Redesigning a minibinder against 7,8-dihydroneopterin aldolase

The target was a bacterial 7,8-dihydroneopterin aldolase.

Target sequence: MDKIFFKQMYFYGYHGAYPEENRLGQRFYVDLELGLDLRPSALTDDLNKTVNYAEVYGAVRKEVEETQVQLVETLAERIADRLLQDFPIEQVLVRVTKPDPPIPGHYQAVGVEIFRSRA

Starting binder: RNYKEYDEPIRSYAQKLIRWLRGGSELDEEQRKEQRERLDELEDDRPDLREIKREVREALDELD

Structure prediction before any mutation:
Amino acid sequence: MDKIFFKQMYFYGYHGAYPEENRLGQRFYVDLELGLDLRPSALTDDLNKTVNYAEVYGAVRKEVEETQVQLVETLAERIADRLLQDFPIEQVLVRVTKPDPPIPGHYQAVGVEIFRSRA
Amino acid sequence: RNYKEYDEPIRSYAQKLIRWLRGGSELDEEQRKEQRERLDELEDDRPDLREIKREVREALDELD
């Protein structure tokens, strides 16, 4: 299936199960793949037959910046649900990444990646 | 008992945040206000937490 993608949209949020995450916050990266047939818009050069990138960005921003959940799994699920509800897409891949988690160890990042389709 | 060992994640985390704020963070005025409000909610009944809150506030103030 054809896709529109967003790479490494970054936001500052307060999601997490630890008090320092909820109080100090951290950066979150969101990657998306929006599954839809791109031929209708491409063959007609019609903006009304595709997805508005700024509206998608705004929807993701609201979920990351205006809510607070404990799990990145929950955040990813909320993003996927909102995008499937608000945009004419068939599928969505959502990756939520914490580049600076408050977890001791030697790694670059932790995160989740989920795939959801219109039921 | 060594409080530094218990609080290592929060100290390391706060240092990363301070470096990010001072290194040209992209927080806007509303986000800085929210950060201050959440910082005020952090309990500071220990000297190390009070120092962390002070340092983060200073980093936020430098952005204004």
């Amino acid at each position: 299936m054809d896709k529109i993608f967003f790479k490494q949209m970054y936001f500052y949020g307060y999601h997490g199960a630890y008090p320092e995450e909820n109080r100090l916050g951290q950066r979150f990266y969101v990657d998306l793949e929006l599954g839809l047939d791109l031929r209708p818009s491409a063959l007609t050069d019609d903006l009304n037959k595709t997805v508005n990138y700024a509206e998608v960005y705004g929807a993701v921003r609201k979920e990351v910046e205006e809510t607070q959940v404990q799990l990145v799994e929950t955040l990813a699920e909320r993003i996927a649900d909102r995008l499937l509800q608000d945009f004419p897409i068939e599928q969505v891949l959502v990756r939520v990444t914490k580049p600076d988690p408050p977890i001791p160890g030697h790694y670059q990042a932790v995160g989740v990646e989920i795939f959801r389709s219109r039921a | 008992r060594n409080y530094k060992e218990y609080d290592e994640p929060i100290r390391s985390y706060a240092q990363k945040l301070i470096r990010w704020l001072r290194g040209g963070s992209e927080l806007d005025e509303e986000q800085r206000k929210e950060q201050r409000e959440r910082l005020d909610e952090l309990e500071d009944d220990r000297p190390d937490l009070r120092e962390i809150k002070r340092e983060v506030r200073e980093a936020l103030d430098e952005l204004d």

Every structure and verdict on binding here came from computation, not experiment.

The first candidate changed binder Glu41, in helix 2, to Leu and the adjoining loop residue Leu42 to Phe. Their contacts were unknown because the starting design, the first parent, could not be placed reliably on the target. The pair was predicted to be tolerated, but placement stayed uncertain and the parent was kept.

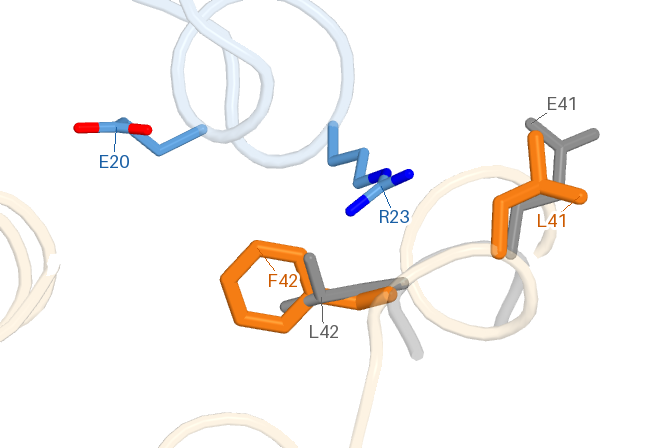
Glu41 to Leu and Leu42 to Phe with target Glu20 and Arg23; old side chains are gray, new ones orange and target residues blue. Only one of the repeated predictions is pictured each time, with dashes for its possible hydrogen bonds; the discussion ignores those that don't recur across predictions.

In the same unplaced parent, binder Leu39 in helix 2 was changed to Val and Leu42 to Arg. The predicted effect was neutral. No clear binding mode emerged, and neither change was retained.

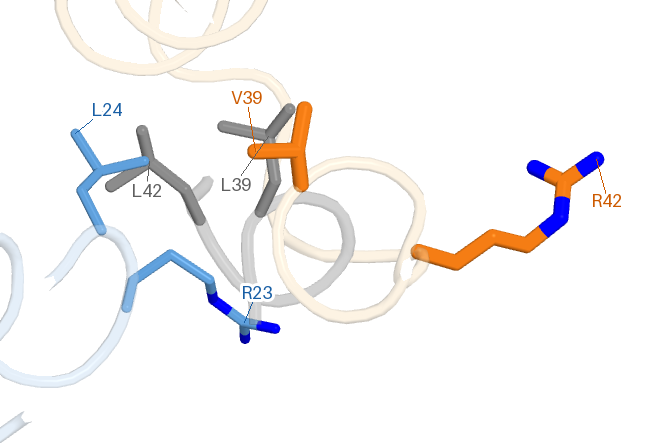
Leu39 to Val and Leu42 to Arg with target Arg23 and Leu24.

Next came binder Leu17 to Trp in helix 1 and Glu34 to Asp in helix 2, again with no known contacts. This was predicted to be damaging and was dropped. Without a dependable structure, the cause remained unclear.

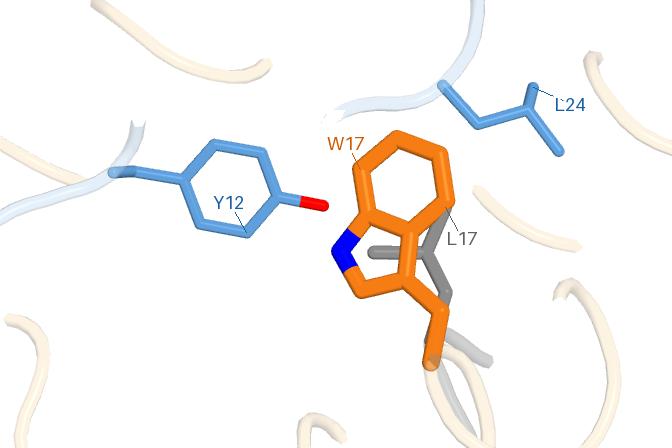
Leu17 to Trp with target Tyr12 and Leu24.

Another candidate changed binder Leu17 to Val and Trp20 to Tyr, both in the still unplaced helix 1. The predicted effect was positive, and it became the parent. A defined interface appeared: Tyr20 lay against target Tyr12 and Arg27, while Val17 grazed target Tyr12, Leu24 and Gly25. Smaller side chains may have let the helix settle, though neither change was tested alone.

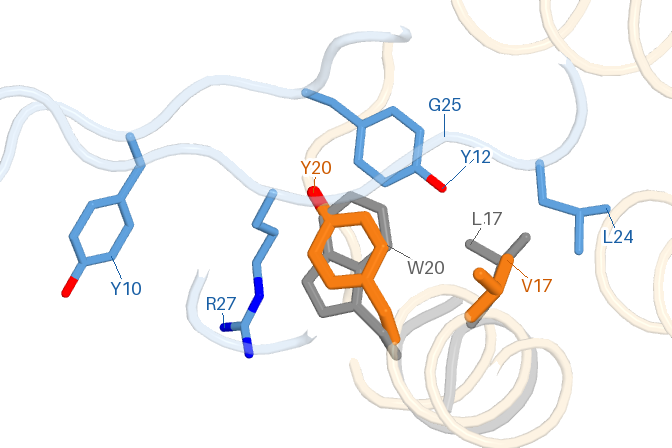
Leu17 to Val and Trp20 to Tyr with target Tyr12, Leu24, Gly25 and Arg27.

Binder Glu5, in helix 1 with no lasting target contact, was changed to Asp, and Leu27, a loop residue resting on target Tyr12, to Met. These changes were predicted to be tolerated and were not carried forward. Met27 met the same ring, suggesting that either hydrophobic side chain could serve. Binder Gln35 meanwhile swapped hydrogen bonds with target Tyr12 and the Leu24 backbone for bonds with Tyr14 and the Arg23 backbone.

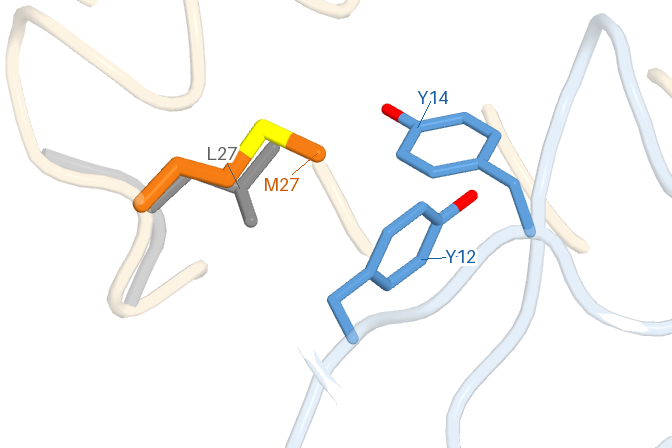
Leu27 to Met with target Tyr12 and Tyr14.

Binder Tyr20, which lay against target Tyr12 and Arg27, was changed to Leu, along with Gln31 to Val, a helix 2 position brushing target Tyr14 and Glu65. The predicted effect was negative, so the parent stayed. The binder lost its defined placement, perhaps because leucine lacks a flat ring to lay against tyrosine and arginine.

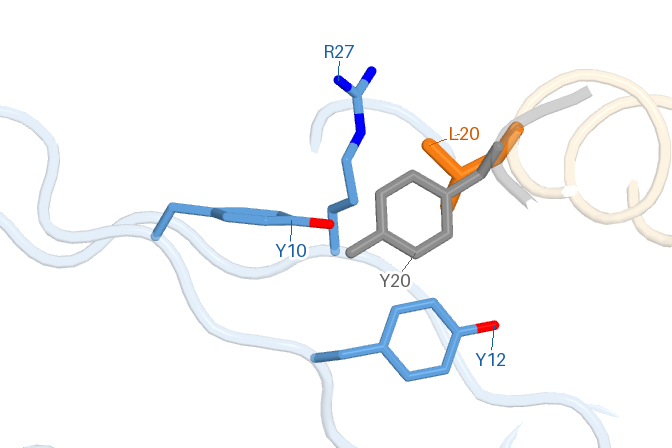
Tyr20 to Leu with target Tyr10, Tyr12 and Arg27.

The same binder Tyr20 was then changed to Glu, and Arg1, at the terminus with no stable target contact, to Tyr. This pair was predicted to be damaging and was discarded. No reliable complex was obtained. Glutamate could in principle pair with target Arg27, but both losses involving position 20 suggested that aromatic packing mattered more.

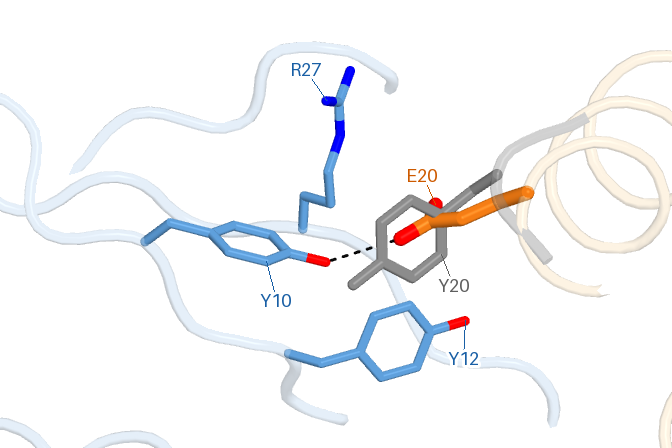
Tyr20 to Glu with target Tyr10, Tyr12 and Arg27.

Binder Lys16 in helix 1 lay against target Asp100 and hydrogen-bonded to the Pro101 backbone, while Glu34 just reached target Tyr14. Changing Lys16 to Tyr and Glu34 to Leu had a negative predicted effect and was not kept. Placement became uncertain, possibly because a rigid ring could not replace a flexible amine beside an acidic residue and a backbone carbonyl.

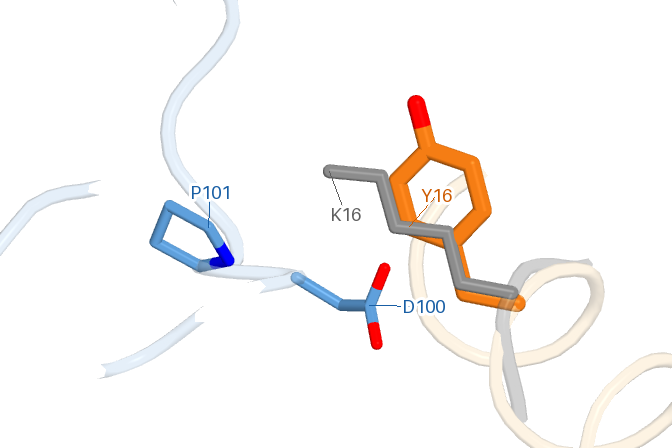
Lys16 to Tyr with target Asp100 and Pro101.

The next candidate changed binder Leu39, lightly touching target Arg23 and Leu24, to Phe, and Leu42, resting on target Arg23, to Val. It was predicted to be strongly damaging and was rejected. The binding mode dissolved; phenylalanine may have crowded the site, or valine fallen short. Changes here had been neutral earlier, but that parent had no defined interface to lose.

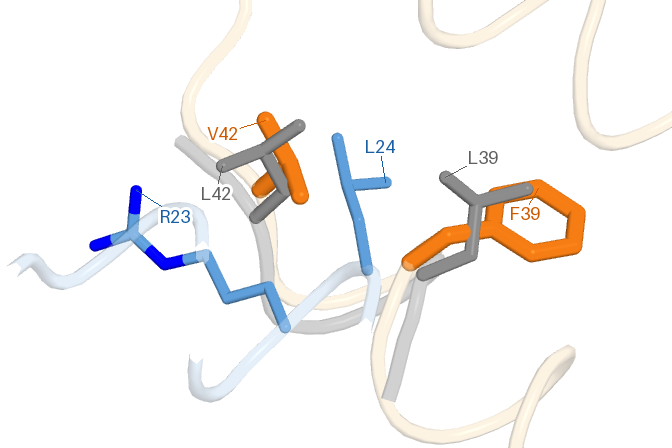
Leu39 to Phe and Leu42 to Val with target Arg23 and Leu24.

Binder Arg38 to Ile was combined with Arg1 to Tyr at the free terminus. From helix 2, Arg38 had packed against target Tyr14 and Arg23, despite the latter's like charge, and hydrogen-bonded to target Gln68 and the Asn22 backbone. The predicted effect was sharply negative, and the parent stood. The complex was no longer well defined, plausibly because isoleucine offers neither arginine's reach nor its hydrogen bonds.

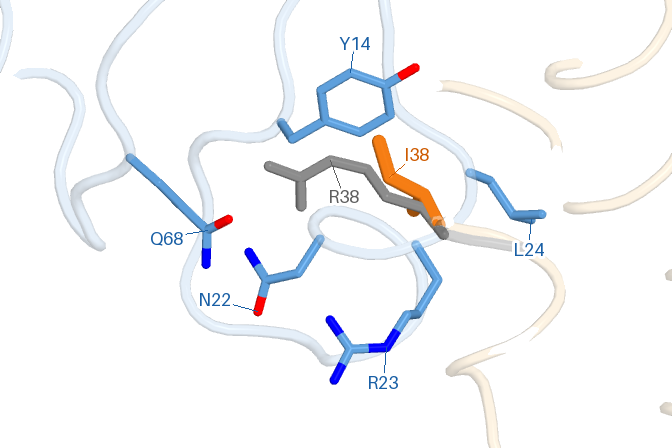
Arg38 to Ile, laid onto the parent's pose, with target Tyr14, Asn22, Arg23 and Gln68.

Binder Arg1, still away from the target, was changed to Val and Tyr13 to Lys. In helix 1, Tyr13 had contacted target Glu20, Glu21, Leu24, Gln26, Pro101 and Pro102, hydrogen-bonding to Gln26 and the Gly25 backbone. The candidate was predicted to be damaging and was set aside. It had no trustworthy placement. Despite the nearby glutamates, a charge may have been unwelcome among leucine and prolines.

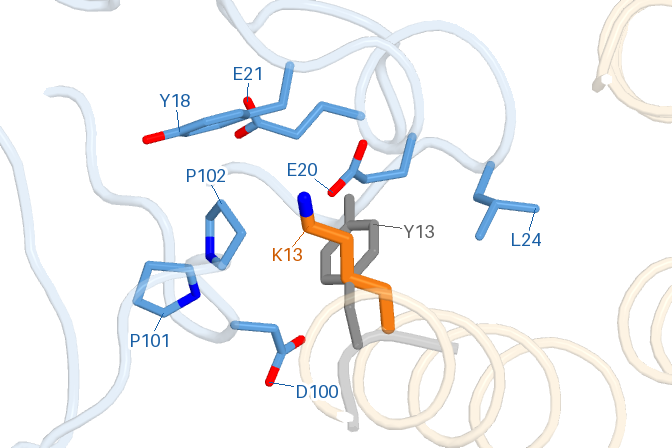
Tyr13 to Lys with target Glu20, Glu21, Leu24, Pro101 and Pro102.

In helix 2, binder Gln35 hydrogen-bonded to target Tyr12 and the Leu24 backbone, and Glu41 formed a salt bridge with target Arg23. Changing Gln35 to Met and Glu41 to Asp was predicted to be tolerated, leaving the parent in place. Met35 leaned on target Tyr12, while the shorter Asp41 lost contact. Those polar links appeared dispensable, unless the new packing offset their loss.

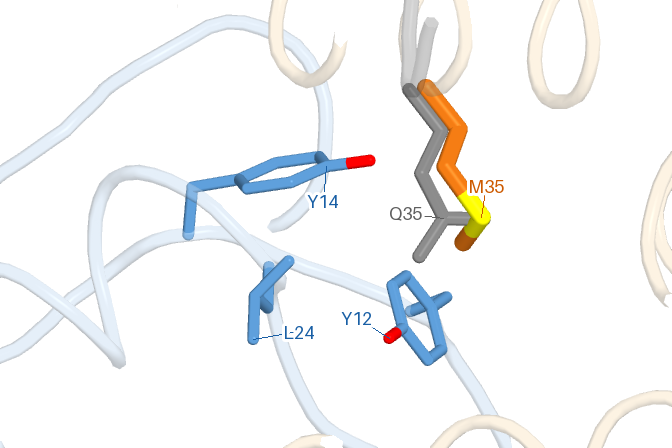
Gln35 to Met with target Tyr12, Tyr14 and Leu24.

Binder Val17, which grazed target Tyr12, Leu24 and Gly25, was changed to Asn, and Gln35, bonded to target Tyr12 and the Leu24 backbone, to Ala. Predicted to be advantageous, this candidate became the parent. Asn17 hydrogen-bonded to target Tyr12 and the Gly25 backbone, and Ala35 skimmed target Tyr14 and Arg23. Binder Pro9 also gained packing against target Pro102 and Pro104, as did Ile10 against target Tyr18. Asparagine may have taken over glutamine's polar role from a better position, but the changes were not separated.

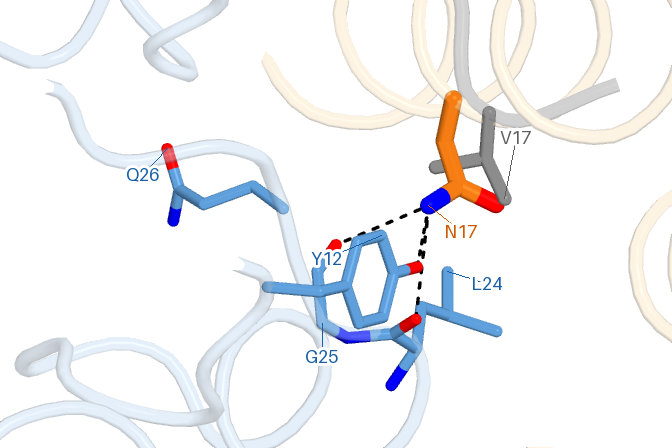
Val17 to Asn with target Tyr12, Leu24, Gly25 and Gln26.

Binder Leu21, in helix 1 against target Tyr12, was changed to Val, and Arg38, still engaging target Tyr14, Asn22, Arg23 and Gln68, to Met. The predicted effect was strongly negative, and both changes were dropped. The binder could no longer be placed with confidence. Methionine is long but cannot supply arginine's hydrogen bonds, a likely cause, though shortening Leu21 may have contributed.

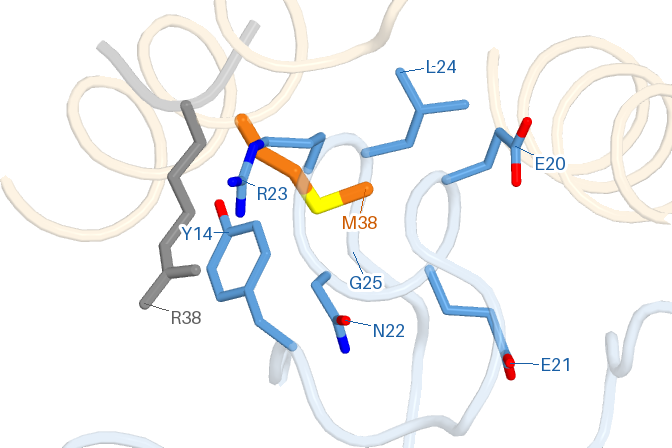
Arg38 to Met, laid onto the parent's pose, with target Tyr14, Asn22 and Arg23.

Binder Pro9, in helix 1 against target Pro102 and Pro104, was changed to Ala, and Tyr13 to Leu. That tyrosine had contacted target Glu20, Glu21, Leu24, Gly25, Gln26 and Pro102, with a hydrogen bond to the Gly25 backbone. The pair was predicted to be highly advantageous and formed the new parent. Ala9 sat against target Tyr18 and Pro102, while Leu13 kept the packing with Glu20, Glu21, Leu24 and Pro102 without the hydrogen bond. Binder Tyr6 gained packing and a hydrogen bond with target Glu20, and Ser12 reached target Pro104, although Leu42 left target Leu24. A compact hydrophobic residue and alanine's preference for helices may together have seated helix 1 better.

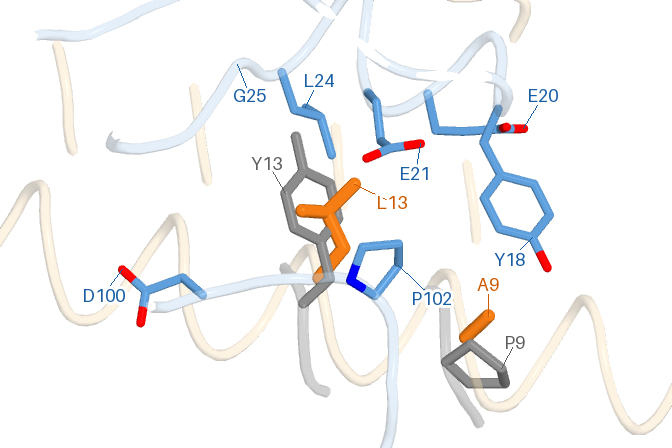
Pro9 to Ala and Tyr13 to Leu with target Tyr18, Glu20, Glu21, Leu24 and Pro102.

Binder Glu26 in a loop was changed to Asp and Glu37 in helix 2 to Lys; neither had held a target contact. The predicted effect was neutral, and the parent was retained. The replacements also stayed clear of the target, probably explaining why even a charge reversal mattered little.

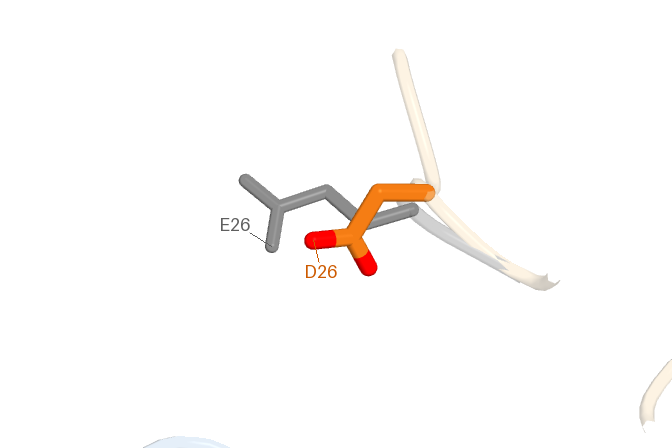
Glu26 to Asp, with no target residue close enough to be drawn.

The best design overall carried Pro9 to Ala, Tyr13 to Leu, Leu17 to Asn (through Val), Trp20 to Tyr and Gln35 to Ala. It had a confidently modelled interface and was predicted to bind far better than the start.

Final binder: RNYKEYDEAIRSLAQKNIRYLRGGSELDEEQRKEARERLDELEDDRPDLREIKREVREALDELD

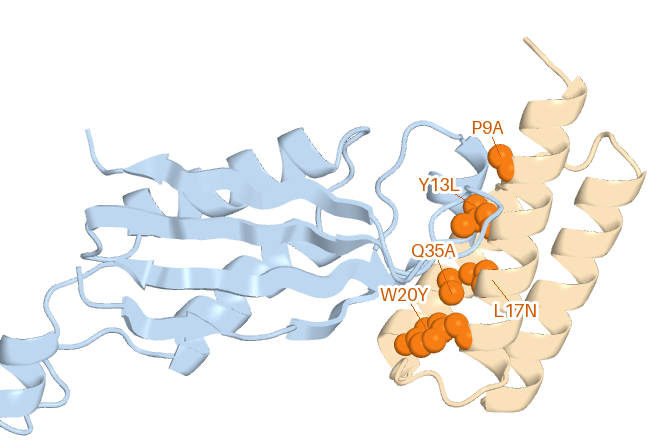
The final complex, with the target pale blue, the binder pale orange and side chains differing from the start as orange spheres.

For this target, the predictions favored an interface led by binder helix 1: a small residue at 9 beside target Tyr18 and Pro102, a compact hydrophobic one at 13 against target Leu24 and Pro102, lysine at 16 by the target's Asp100 loop, asparagine at 17 bonding to target Tyr12 and the backbone of Leu24 and Gly25, and tyrosine at 20 against target Tyr12 and Arg27. In helix 2 they favored arginine at 38, reaching target Tyr14, Asn22 and Gln68, while position 35 could be small. Since changes came in pairs, each preference remained an inference. The predictions argued against a positive charge at binder position 13, a ring at 16, losing the ring at 20, a nonpolar residue at 38, and combining Phe39 with Val42.